The target is transcriptional coactivator p15 (PC4) from Clostridia.

Target sequence, possibly a single domain: MITINKSGNEQLRIQSGTYKGIEYIDIRVYYYNAAQQEWKPSRKGVAFKRELLLEVVRALEQVAGEHKQQAS

Starting antibody Fv, with heavy (HC) and light (LC) chains each numbered sequentially: VH: QVQLQQSGAELMKPGASVKISCKATGYTFTSTIMEWVKQRPGHGLEWIGEIRPSSGSTNYNEKFKGKATFTADTSSNTAYMQLSSLTSEDSAVYYCARANTASLDFSFYWGQGTSVTVSS VL: DIKMTQSPSSMYASLGERVTITCKASQDVNNFISWFQQKPGKSPKTLIYRAAILADGVPSRFSGSGSGQDYSLTISSLEYEDMGIYYCLQLNGSNMTFGSGTKLEIK

Predicted starting complex, target first:
């Protein structure tokens, strides 16, 4: 599990999981519930089968390239 | 909007068969799983089984094998459950529910229910 | 063959009280558990899925927690509209299994 801080009480969590033999990747906003002293998942997120992971990475690299092109 | 419209109440005799329909609108019928659930008066919810409309693949609770049969018609976006050899034990409200497997969130959206009454 | 033990079977609570309902699975269900509310004469409504994710349109006073075999649904401050029967469902096994239900009544 990889955690990226979004704000004081929100994290972006990237993790893999398995459901009935299907491997998947979940990217999701977690929020801190102070009353329960727990980080909880939110509706804000996506899950996809692991077989799509390389395609998602390539797409993110293309978006990053668009930003670098605009900044140059 | 997701909507599951089930067929109307059925009054049946012992030994007959009944077919309940569940028409789906507001989402891609073939990208999800349709669940079927039984609720007897004063009893809880009982999972009957499921069908994947894209393939016609089914999975039944062992208790309902031979009792329930699922089909789906992708041209009309309608799932069906047939109950055979009806007895008083089959008197219940039957629900269809869509499980959102396309996004791996597995949230359920429920139909309004179909009452089946088996009497002599 | 995963069994779900839901407790309590019924309860009375006052407006504004914190209410907790529990479900124990006979084996690890890997957070594949949902919570439903059923009001009299109505079909069930999804409250929580994947153990702790609040379904769209559900008030934030509802929350889910737990992992492994032990899960709970909490209503932080009870309101009149929360009266009904609550069910858990495990969907990690080949067969799905509902808990027996908890009837919540407001005094």

All structures and binding effects here come from computation rather than measurement.

Problem: How does LC Leu54Ser + Leu91Asp, in CDR-L2 and CDR-L3, affect predicted binding?

Solution: Predicted binding is improved, and this mutant becomes the parent sequence. LC Leu91 made a backbone hydrogen bond to target Tyr19. Aspartate hydrogen-bonds to and packs against that tyrosine, and forms a salt bridge with target Lys20. LC position 54 only grazes target Arg43 either way. HC Ile33 gains contact with Lys20, while LC Phe32 loses target Tyr24. The aspartate plausibly helps, but neither mutation is tested alone.

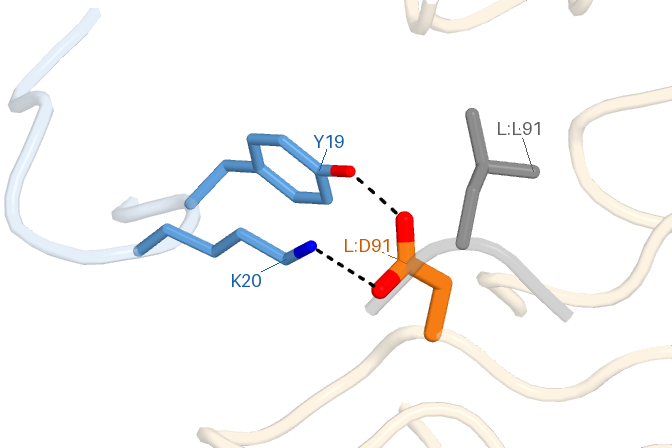
LC Leu91Asp, with the old side chain gray, the new one orange, and target Tyr19 and Lys20 blue. Here and below, any dashes link polar atoms that lie close in one sampled model; the text follows the consensus of the predictions, so the two can differ.

Problem: What follows from HC Leu104Val + LC Ala52Pro, in CDR-H3 and CDR-L2?

Solution: Predicted affinity falls, and the complex cannot be modelled reliably. In the parent sequence, HC Leu104 rests against target Tyr24, Ala47, Phe48 and Lys49, and LC Ala52 against target Pro41. Valine may be too short, or proline may distort its loop.

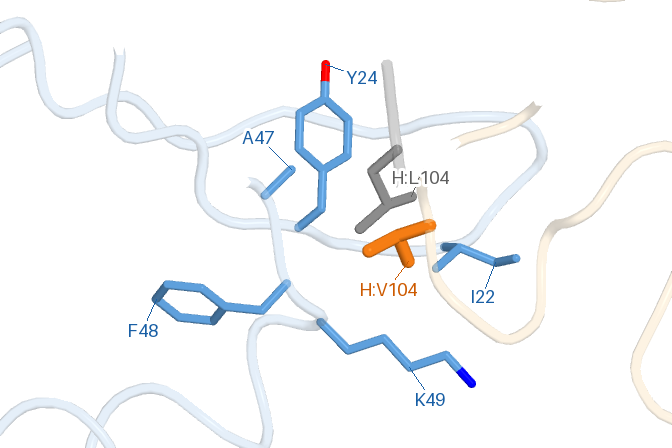
HC Leu104Val with target Ile22, Tyr24, Ala47, Phe48 and Lys49.

Problem: What does HC Thr101Leu do in CDR-H3?

Solution: Predicted binding is essentially unchanged, so threonine stays. Both side chains pack against target Tyr19 and Ile22, and the extra hydrophobic bulk finds no new partner. HC Leu104 loses target Lys49, and LC Asp91 loses its salt bridge.

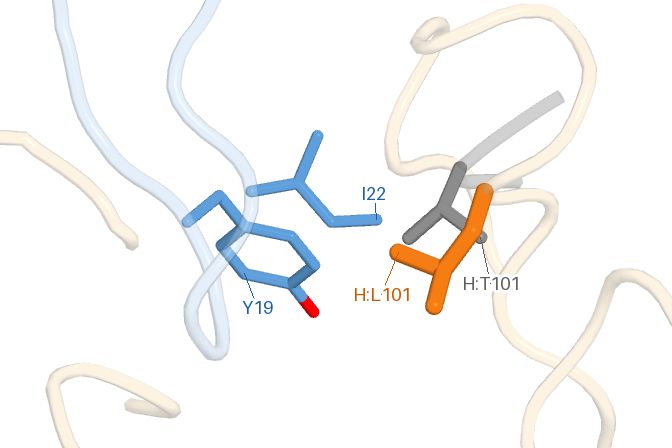
HC Thr101Leu with target Tyr19 and Ile22.

Problem: How does LC Gly93Ser, in CDR-L3, rank?

Solution: It ranks higher and becomes the parent sequence. Both residues merely brush target Lys20, and the salt bridge from LC Asp91 to that lysine disappears, so the contacts do not explain the gain. Serine might steady the loop, being less flexible than glycine.

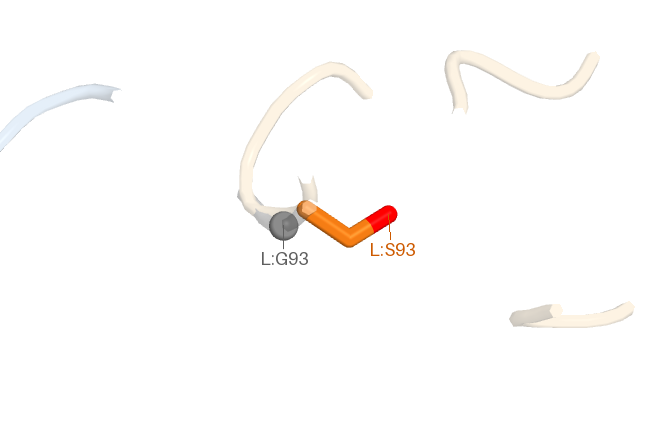
LC Gly93Ser, with no target residue near enough to draw.

Problem: What happens with HC Arg52Asp + LC Ile53Glu, in CDR-H2 and CDR-L2?

Solution: Predicted binding is reduced, and the antibody docks differently. HC Arg52 hydrogen-bonded to the backbone of target Lys20, whereas aspartate pairs with target Lys49. LC Ile53 lay against target Pro41 and Arg43, but glutamate finds no lasting partner. The new salt bridge apparently cannot make up for what is lost.

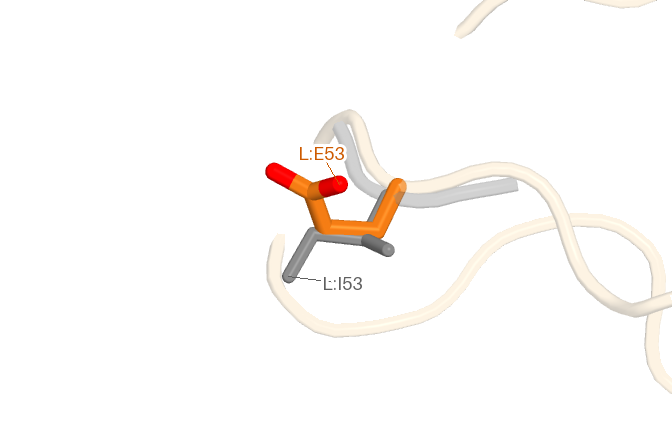
LC Ile53Glu, with the parent overlaid on the mutant's pose and no target residue near enough to draw.

Problem: How does HC Phe106Tyr + LC Asp91Ser, in CDR-H3 and CDR-L3, fare?

Solution: Predicted affinity falls sharply, with no trustworthy binding mode. HC Phe106 packed against target Tyr19 and Tyr24, and LC Asp91 both touched and hydrogen-bonded to Tyr19. The added hydroxyl may fit poorly among these rings, or serine may not reach the tyrosine.

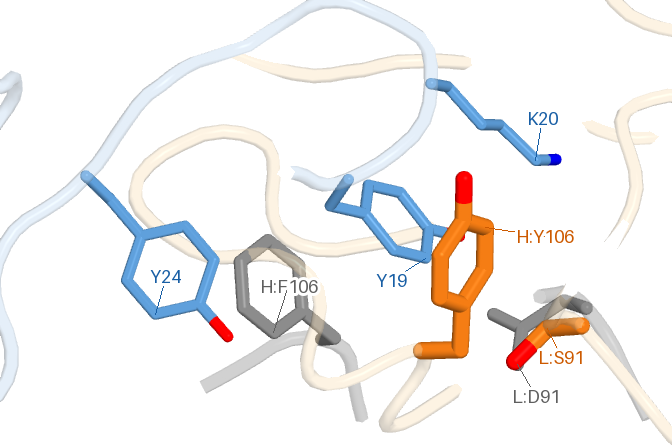
LC Asp91Ser + HC Phe106Tyr, overlaid on the parent's pose, with target Tyr19, Lys20 and Tyr24.

Problem: What is the effect of LC Phe32Trp in CDR-L1?

Solution: The mutant ranks lower. Tryptophan keeps phenylalanine's contact with target Tyr19 and also reaches Tyr24, while HC Ala99 gains contact with Tyr19. However, LC Ser65 loses a hydrogen bond to target Glu38. The larger ring may shift the fit elsewhere.

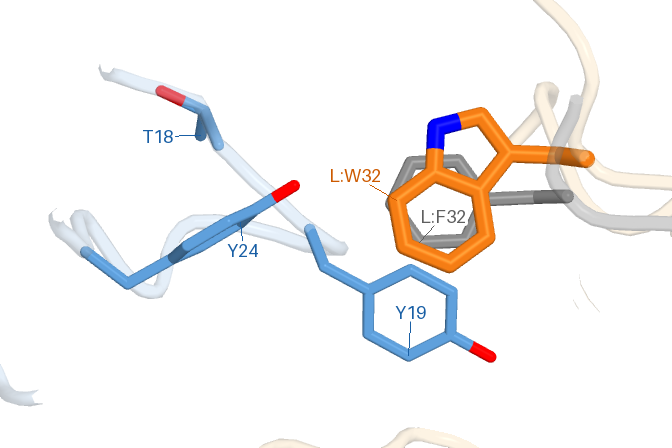
LC Phe32Trp with target Thr18, Tyr19 and Tyr24.

Problem: What comes of HC Leu104Lys + LC Phe32Glu?

Solution: Predicted binding is greatly reduced, and no dependable docking emerges. HC Leu104 covered target Ala47, Phe48 and Lys49, while LC Phe32 leaned on target Tyr19. Both mutations put a charge where a nonpolar side chain packed, which is probably costly, though their effects cannot be separated.

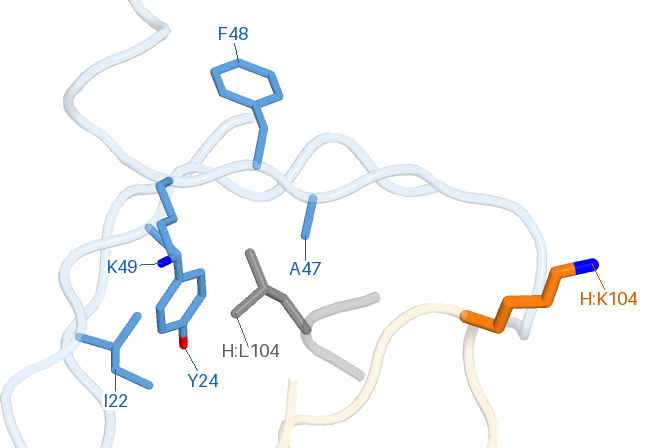
HC Leu104Lys, overlaid on the parent's pose, with target Ile22, Tyr24, Ala47, Phe48 and Lys49.

Problem: How does HC Thr101Leu behave now that the parent sequence carries LC Ser93?

Solution: Predicted affinity falls. Threonine touches target Tyr19 and Ile22, whereas leucine retains only Tyr19. The longer side chain seems to offer no better fit.

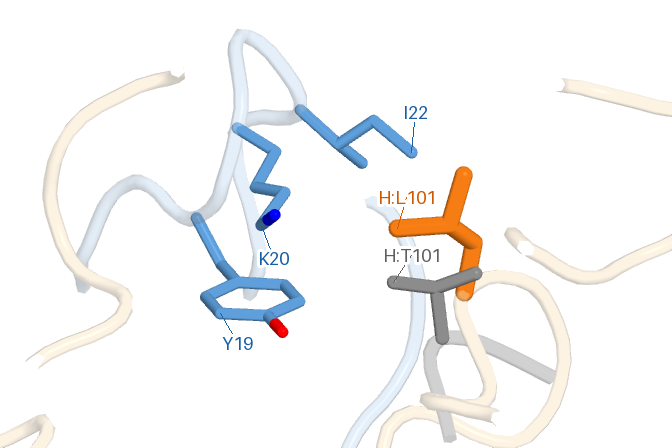
HC Thr101Leu with target Tyr19, Lys20 and Ile22.

Problem: What does HC Ala99Val + LC Ser94Asp, in CDR-H3 and CDR-L3, do?

Solution: Predicted affinity rises, making this the parent sequence. HC Ala99 scarcely reached target Tyr19, but valine packs against it, plausibly filling a gap. LC position 94 stays at the fringe of target Lys20, without a salt bridge. LC Ala52 also gains contact with target Lys40.

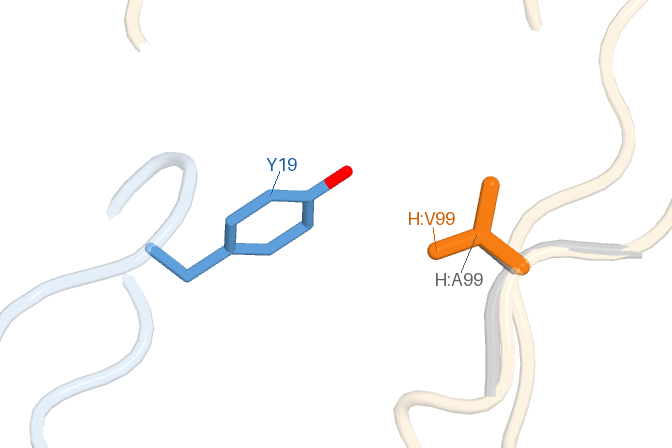
HC Ala99Val with target Tyr19.

Problem: How does HC Val99Phe compare with this parent sequence?

Solution: It ranks far lower. Phenylalanine only skims target Tyr19, where valine sat snugly. HC Glu35 and Glu50 lose their salt bridges to target Lys20, and Glu50 its packing there too. The ring probably crowds the site. New contacts from HC Leu104, LC Asn30 and LC Arg50, to target Tyr24, Thr18 and Asp26 respectively, do not compensate.

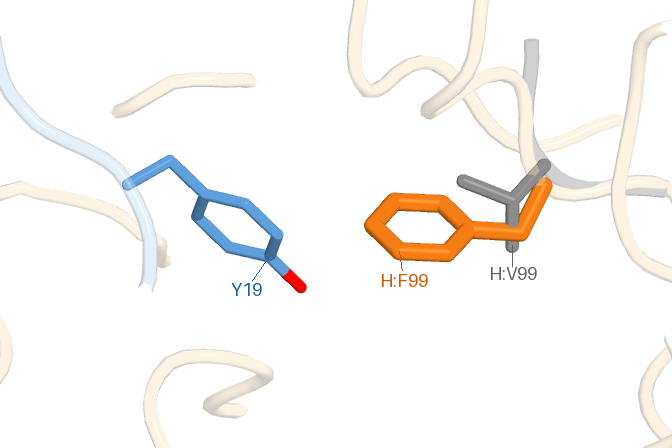
HC Val99Phe with target Tyr19, the parent overlaid on the mutant's pose.

Problem: And what about HC Val99Ala?

Solution: Predicted binding is strongly reduced. Alanine holds no steady contact with the target, and the same HC glutamates release Lys20, although HC Leu104 gains target Tyr24 and LC Ile53 gains target Arg28. Because LC Asp94 remains, this mutant isolates valine's importance. Its intermediate size appears to seat Tyr19 and the neighboring Lys20 together.

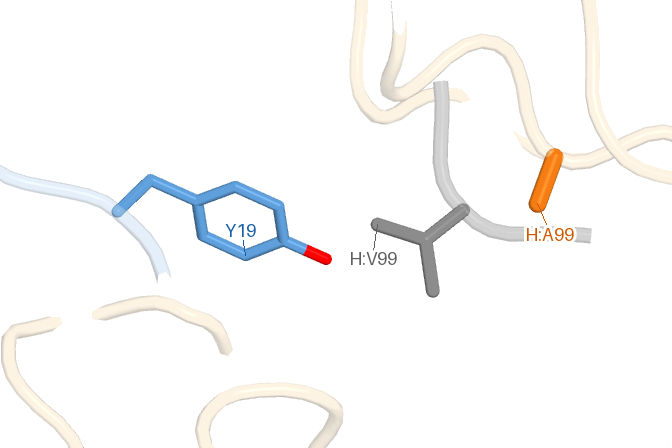
HC Val99Ala with target Tyr19.

Problem: What does HC Thr101Leu do alongside HC Val99 and LC Asp94?

Solution: There is no appreciable change in predicted binding, and threonine is retained. Leucine keeps target Ile22 but gives up Tyr19, and HC Glu50 no longer packs against target Lys20. Leucine has brought no advantage in any of these backgrounds.

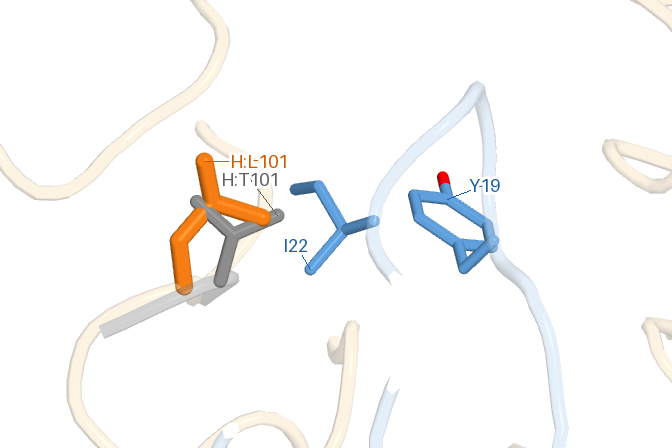
HC Thr101Leu with target Tyr19 and Ile22.

Problem: How does HC Arg52Gln + LC Ile53Ser rank?

Solution: It ranks lower. Glutamine loses arginine's hydrogen bond to the backbone of target Lys20. Serine hardly reaches target Pro41, where isoleucine spanned Pro41, Ser42 and Arg43. LC Ala52 also loses target Lys40, while HC Leu104 gains target Tyr24. Either shortened side chain could account for the decline.

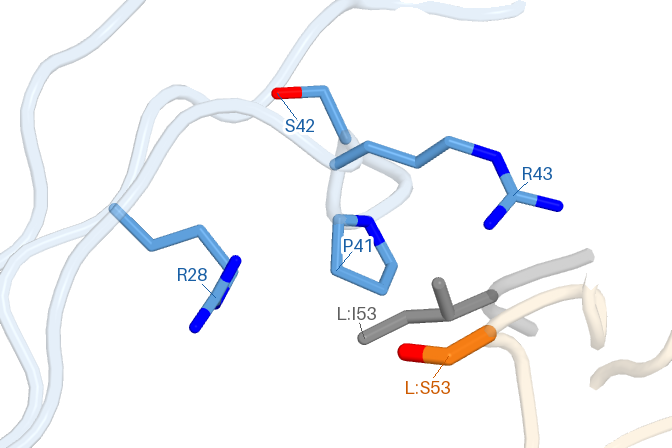
LC Ile53Ser with target Arg28, Pro41, Ser42 and Arg43.

Problem: What results from HC Ser57Lys + LC Asn95Val, in CDR-H2 and CDR-L3?

Solution: Predicted binding is about the same, so the parent sequence stands. Neither position engages the target consistently before or after mutation, which probably explains the tolerance.

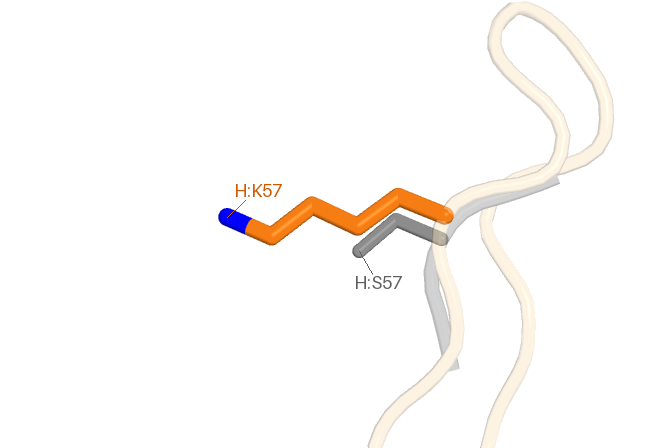
HC Ser57Lys, with no target residue near enough to draw.

The best design carries HC Ala99Val + LC Leu54Ser + LC Leu91Asp + LC Gly93Ser + LC Ser94Asp. It ranks far above the starting antibody, with moderate confidence in its modelled interface.

Final sequence: VH: QVQLQQSGAELMKPGASVKISCKATGYTFTSTIMEWVKQRPGHGLEWIGEIRPSSGSTNYNEKFKGKATFTADTSSNTAYMQLSSLTSEDSAVYYCARVNTASLDFSFYWGQGTSVTVSS VL: DIKMTQSPSSMYASLGERVTITCKASQDVNNFISWFQQKPGKSPKTLIYRAAISADGVPSRFSGSGSGQDYSLTISSLEYEDMGIYYCLQDNSDNMTFGSGTKLEIK

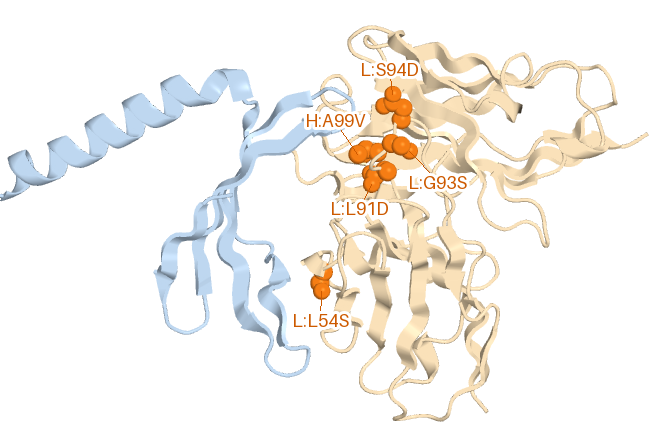
The final complex, with the target pale blue, the antibody pale orange and the mutated side chains as orange spheres.

The predictions favor a close fit around target Tyr19, built from medium-sized valine at HC 99, phenylalanines at HC 106 and LC 32, threonine at HC 101 and a hydrogen-bonding aspartate at LC 91. For target Lys20, they favor acidic partners at HC 35 and 50, with HC Arg52 bonding to its backbone.

Nonpolar side chains suit the other patches: HC Leu104 on target Ala47, Phe48 and Lys49, and LC Ala52 and Ile53 along target Lys40 to Arg43. Hydrogen bonds from LC Ser54, Ser63 and Gly64 to target Arg43, Gln36 and Lys40, respectively, complete that side. Serine is preferred to glycine at LC 93, for reasons that remain unclear.

The predictions argue against alanine or phenylalanine at HC 99 and tryptophan at LC 32, and give no reason to use leucine at HC 101. Charged or shorter replacements for the nonpolar packing residues also look unfavorable, though that evidence comes from paired mutations.